Side-chain recognition between a minibinder and a glyoxalase

The starting design was a 67-residue helical minibinder directed at a glyoxalase from Flavobacteriaceae. Every structure and binding effect described here was computed, not measured.

Target sequence: MEENKPTFKSIRTFIGSGNFKISQAFYKDMGFEERIISEKMSLFIKGDISFYLQDYYLKEWLENTMVLLEVESAANFYQHLQELELDRKYENVKVIPVQQNDWGNECMLIDPSGVLWHFAEFK

Starting binder sequence: VTYGEVYREMKAMFKNGASDDEIEAFIEEKAAQYAREHPGETEESAYNVFRRKKFFLAAIYGLRARQ

The binder's first helix lay across the target's strand residues Lys94, Ile96, Asn101 and Met108. Its third helix ran from the target's helical Lys59, Glu63 and Asn64, over Met66 and Leu116, to Trp103 in a loop. Each round changed the binder and compared it with the baseline, the best design up to then.

When phenylalanine 56 to tyrosine and isoleucine 60 to methionine were introduced into the third helix, predicted binding improved. Tyr56 stayed against the target's Leu68 and His118, while its hydroxyl allowed hydrogen bonds to Trp103 and Glu106. The longer Met60 kept the target's Trp103 and also reached Phe122. Either change could have been responsible, and both entered the baseline.

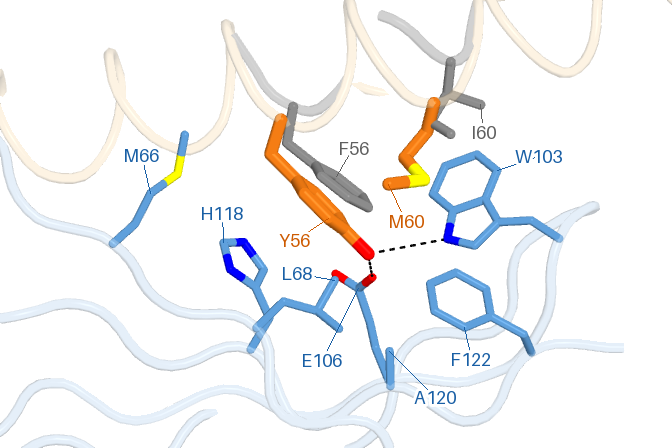
Phenylalanine 56 to tyrosine and isoleucine 60 to methionine near the target's Trp103, Glu106 and Phe122, with old side chains gray, new ones orange and target residues blue. Only one of the repeated predictions is pictured each time, with dashes for its possible hydrogen bonds; a bond that most other predictions lack is treated as absent in the text.

Grafting glycine 4 to alanine onto the first helix left the predicted grip about the same. Both residues only grazed the target's Ile96 and Gln99, and the baseline kept glycine.

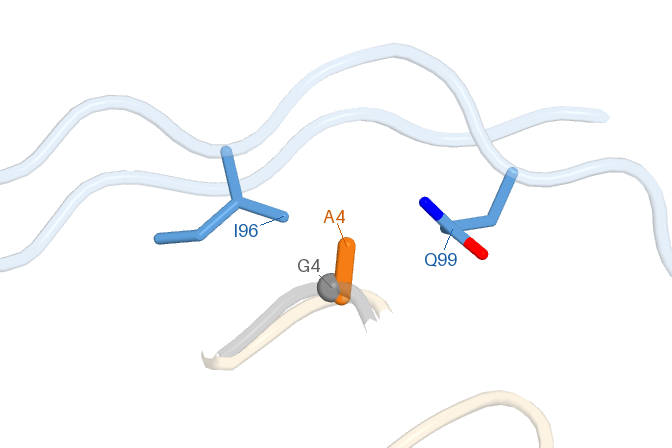
Glycine 4 to alanine beside the target's Ile96 and Gln99.

In the third round, arginine 8 to valine and serine 45 to valine rendered the binder far less sticky in the prediction, with no reliable placement on the target. Arg8 had only brushed the target's Gln99, but Ser45, early in the third helix, had hydrogen-bonded to Lys59 and Glu63. Valine has no hydroxyl to do so, which may explain part of the loss.

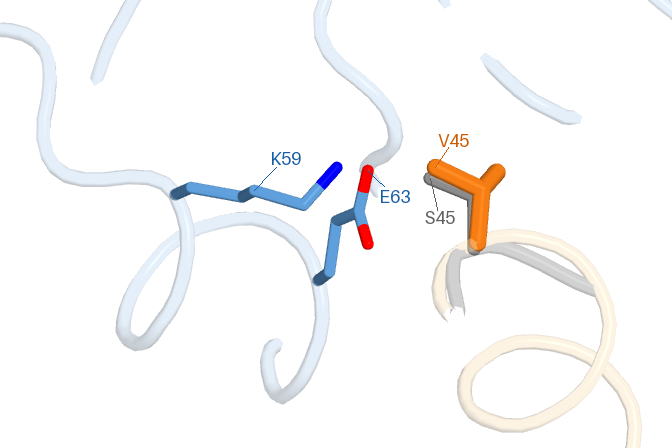
Serine 45 to valine, laid onto the baseline's pose, with the target's Lys59 and Glu63.

Judged against the baseline, the arginine 64 to glutamine variant's modelled hold was neither firmer nor looser. Arg64, in the binder's tail, had rested against the target's Trp103, whereas glutamine merely skimmed it and Asp102. That contact seemed dispensable, though arginine was retained.

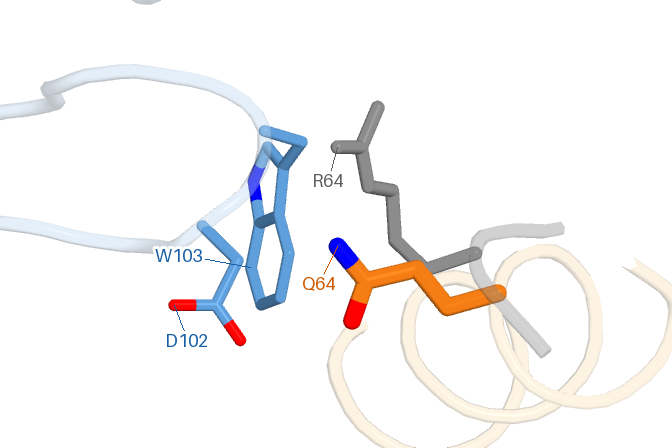
Arginine 64 to glutamine near the target's Asp102 and Trp103.

With asparagine 48 to serine and leucine 57 to alanine, recognition was expected to deteriorate sharply, and no dependable pose emerged. Asn48 had hydrogen-bonded to the target's Glu63, and Leu57 had leaned on Trp103. Shortening both probably removed support at separate points along the third helix.

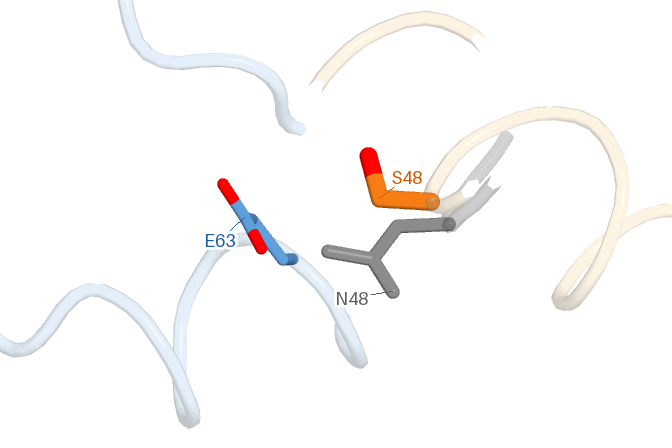
Asparagine 48 to serine beside the target's Glu63.

When lysine 15 to tryptophan and serine 45 to leucine were introduced, predicted binding weakened. Position 15 remained barely within reach of the target's Asp102. Leu45 lay against the target's Glu63 but lost serine's hydrogen bonds to it and Lys59, plausibly a poor exchange beside charged groups. New salt bridges from the binder's Glu44 and Arg64 did not compensate.

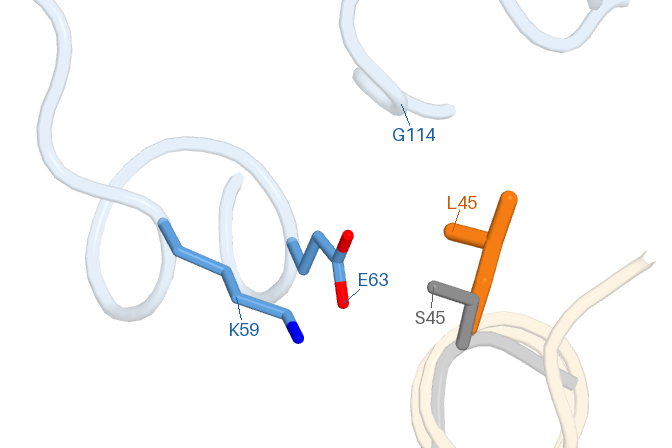
Serine 45 to leucine near the target's Lys59, Glu63 and Gly114.

Grafting on tyrosine 34 to valine and glutamate 41 to isoleucine loosened the predicted grip. Position 34, in the second helix, lost a faint contact with the target's Lys94. In the following loop, Ile41 still touched that lysine but could not form glutamate's salt bridge, the likelier cost.

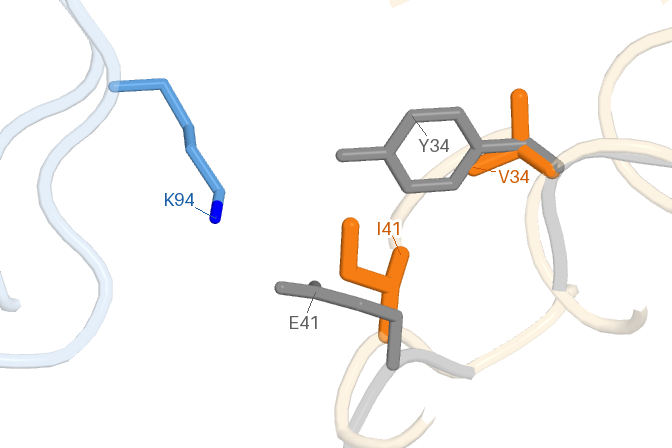
Tyrosine 34 to valine and glutamate 41 to isoleucine around the target's Lys94.

Tyrosine 3 to leucine, together with methionine 60 to isoleucine, made the binder much less sticky in the model and left its position uncertain. Tyr3 had covered the target's Lys94, Ile96 and Ile110, and Met60 had spanned Trp103 and Phe122. The starting design had docked with Ile60, so suspicion fell mainly on the lost aromatic ring, although it was not tested alone.

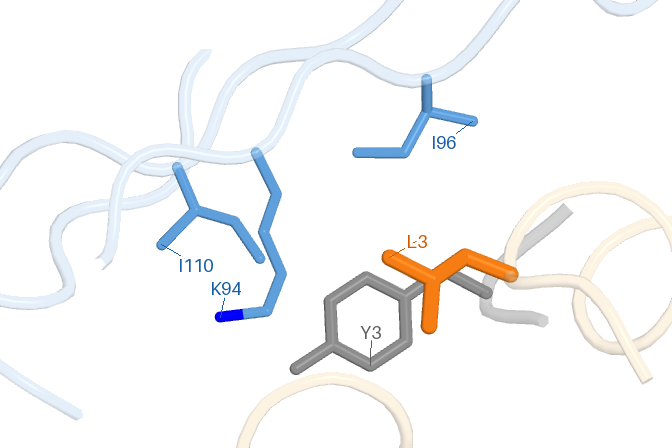
Tyrosine 3 to leucine among the target's Lys94, Ile96 and Ile110.

Against the baseline, the variant with glutamate 41 to aspartate and arginine 52 to methionine had a looser predicted hold. Asp41 preserved the salt bridge to the target's Lys94. Arg52, midway along the third helix, had hydrogen-bonded to the target's backbone at Leu62, Glu63, Thr65 and Gly114. Methionine kept the packing against Met66 and Leu116 but made none of those bonds, suggesting that shape alone was insufficient. The binder's Ser45 also lost its hydrogen bonds.

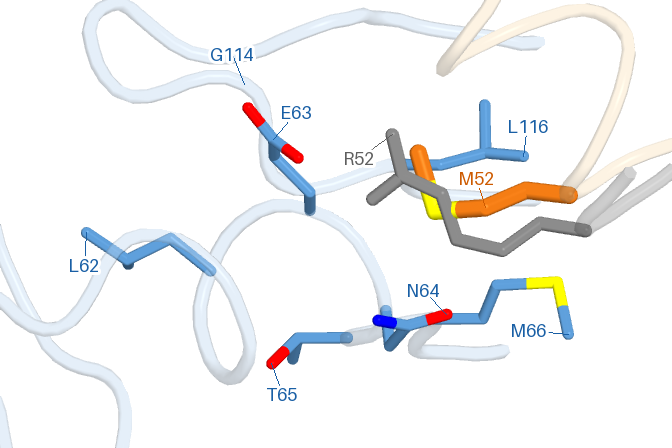
Arginine 52 to methionine near the target's Leu62, Glu63, Thr65 and Gly114.

With arginine 8 to tryptophan and tyrosine 56 to histidine, predicted recognition deteriorated severely, and the binder found no convincing pose. Arg8 had been marginal, whereas Tyr56 had sat against the target's Leu68 and His118 and bonded to Trp103 and Glu106. The shorter histidine may have failed to fill that site, though the bulky Trp8 could also have interfered.

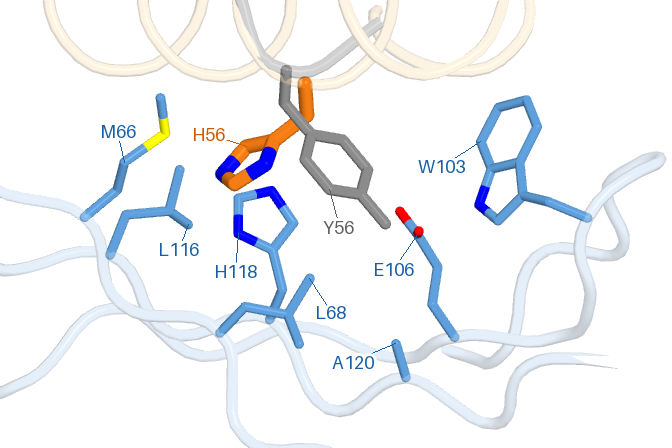
Tyrosine 56 to histidine, laid onto the baseline's pose, among the target's Leu68, Trp103, Glu106 and His118.

When asparagine 48 to histidine was introduced alone, predicted binding weakened. Histidine still hydrogen-bonded to the target's Glu63, but the binder's Ser45 lost its bonds. The binder's Glu44 gained a salt bridge to Lys59 while approaching the like-charged Glu63. The larger ring apparently disturbed its neighbours despite keeping its own contact.

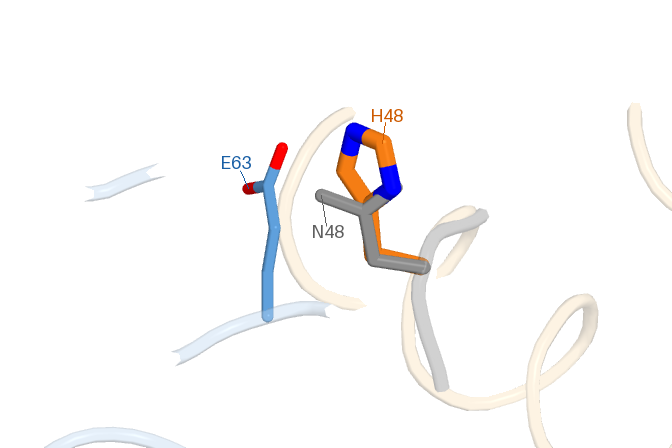
Asparagine 48 to histidine beside the target's Glu63.

Grafting on lysine 15 to arginine and serine 45 to glutamine loosened the modelled grip. Arg15, like lysine, scarcely met the target's Asp102. Gln45, although polar, only grazed Glu63 and reproduced none of serine's bonds, suggesting that small size mattered here as well as polarity.

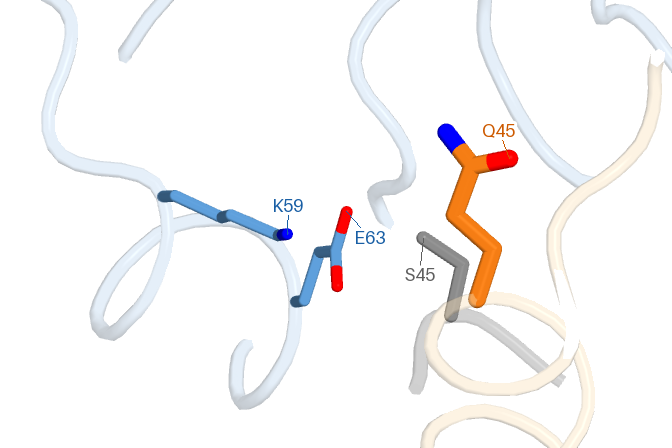
Serine 45 to glutamine near the target's Lys59 and Glu63.

Lysine 53 to leucine rendered the binder far stickier in the prediction and was carried forward. Lys53, in the third helix, had paired with the target's Glu106 at the start, but in the baseline it only lay against Met108. Leucine made light contact with Met108, Leu116 and His118, too little to explain the gain directly. Removing an unpaired charge from largely nonpolar surroundings probably helped. The binder's Tyr7 and Arg8 also gained hydrogen bonds to Asn101 and Gln99, while Tyr56 lost its bond to Trp103.

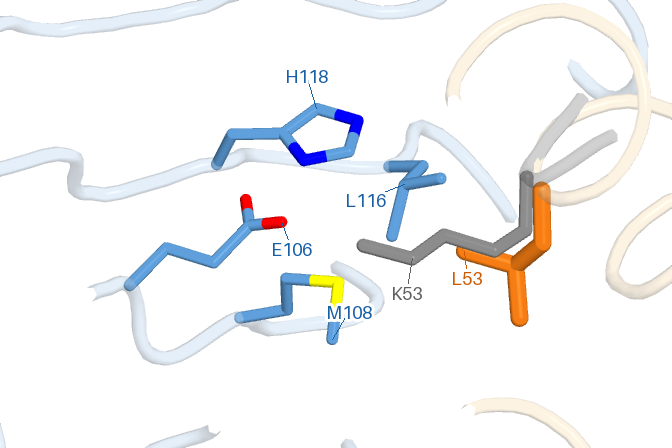
Lysine 53 to leucine among the target's Glu106, Met108, Leu116 and His118.

Judged against this new baseline, glycine 4 to alanine with tyrosine 61 to valine gave a firmer predicted hold, and both were kept. Ala4 now settled against the target's Pro97. Val61 gave up tyrosine's contact with Trp103, which the binder's Leu63 now touched, while Lys15 formed a salt bridge and Ala65 a backbone hydrogen bond with the target's Asp102. The smaller valine may have let the tail approach, but its share was not isolated.

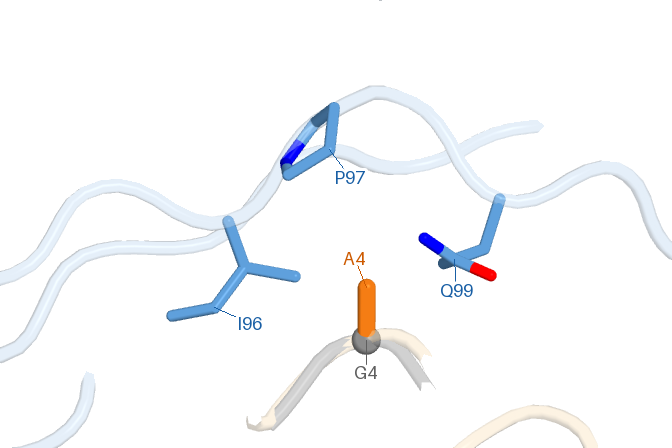
Glycine 4 to alanine near the target's Ile96, Pro97 and Gln99.

With glutamate 41 to aspartate alone, recognition was expected to continue essentially unaltered. Either acid reached the target's Lys94, so charge seemed to matter more than length. Glutamate stayed.

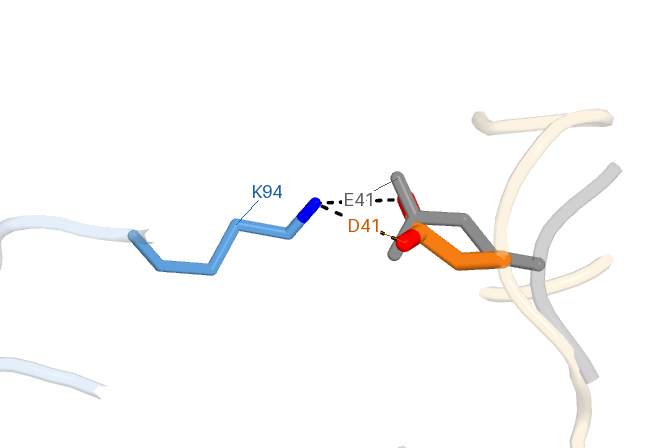
Glutamate 41 to aspartate beside the target's Lys94.

When lysine 11 to arginine and arginine 52 to histidine were introduced, predicted binding weakened greatly. Arg11 preserved the first helix's hydrogen bonds to the target's Asn101 and Gln100 backbone. His52 kept backbone bonds to Glu63 and Gly114 but lost those to Leu62 and Thr65, along with the Met66 contact, making it the more probable cause.

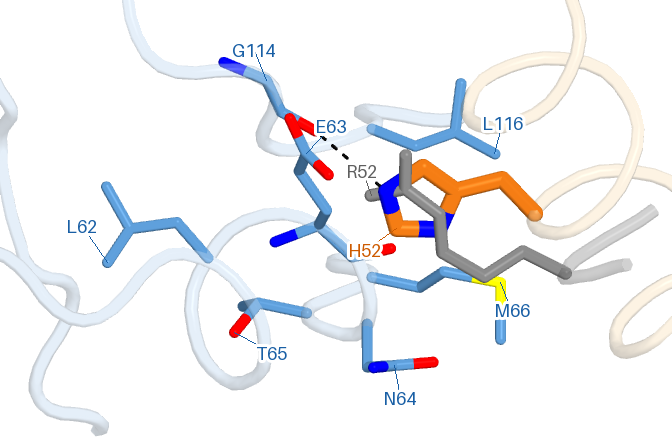
Arginine 52 to histidine near the target's Leu62, Glu63, Thr65, Met66 and Gly114.

Grafting on arginine 52 to lysine alone loosened the predicted grip. Lysine retained the charge and packing, yet missed the target's backbone at Leu62 and Thr65, and the binder's Ser45 again lost its bonds. As with methionine and histidine, the missing feature appeared to be arginine's broad guanidinium group, which donates hydrogen bonds in several directions.

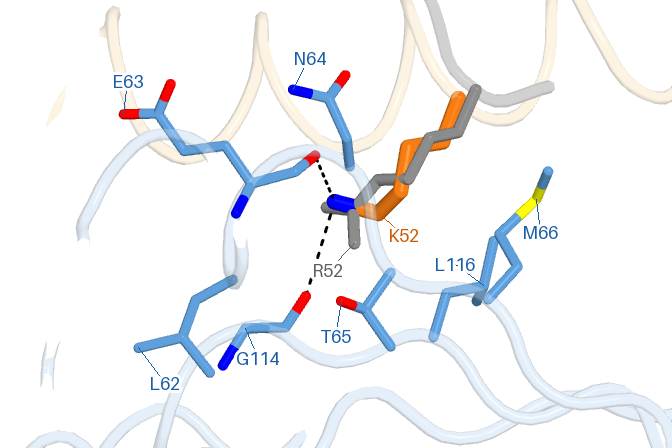
Arginine 52 to lysine near the target's Leu62, Glu63, Thr65 and Gly114.

Alanine 4 to glycine, combined with arginine 52 to lysine, left the binder far less sticky in the model. Lys52 showed the same deficits, and Gly4 lost the contact with the target's Pro97. The drop exceeded that with lysine alone, suggesting that alanine's methyl group, or its greater helix preference, now contributed.

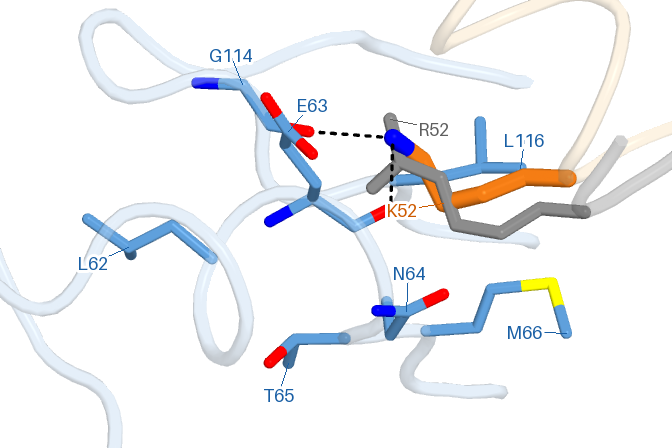
Arginine 52 to lysine with the target's Glu63, Asn64, Met66 and Leu116.

The best design was therefore that of round fourteen, carrying Ala4, Leu53, Tyr56, Met60 and Val61. It was predicted to bind far better than the starting design, with a confidently modelled interface.

Final binder sequence: VTYAEVYREMKAMFKNGASDDEIEAFIEEKAAQYAREHPGETEESAYNVFRRLKFYLAAMVGLRARQ

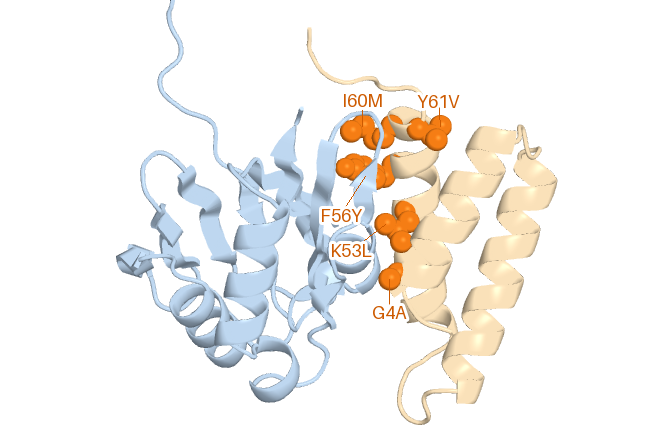
The final complex, with the target pale blue, the binder pale orange and side chains differing from the start as orange spheres.

The predictions favored arginine at binder position 52, bonded to the target's backbone, and leucine rather than lysine at 53, near the target's Met108 and Leu116. Beside the target's Lys59 and Glu63, they favored compact polar residues, Ser45 and Asn48, and opposite Lys94 either acid at 41. With less certainty, because the evidence came from paired changes, they favored tyrosine at 3 and 56, alanine at 4, methionine at 60 against the target's Trp103, and valine at 61. They argued against replacing Arg52, even with lysine, against larger or nonpolar side chains at 45, against a ring at 48, and against removing the charge at 41.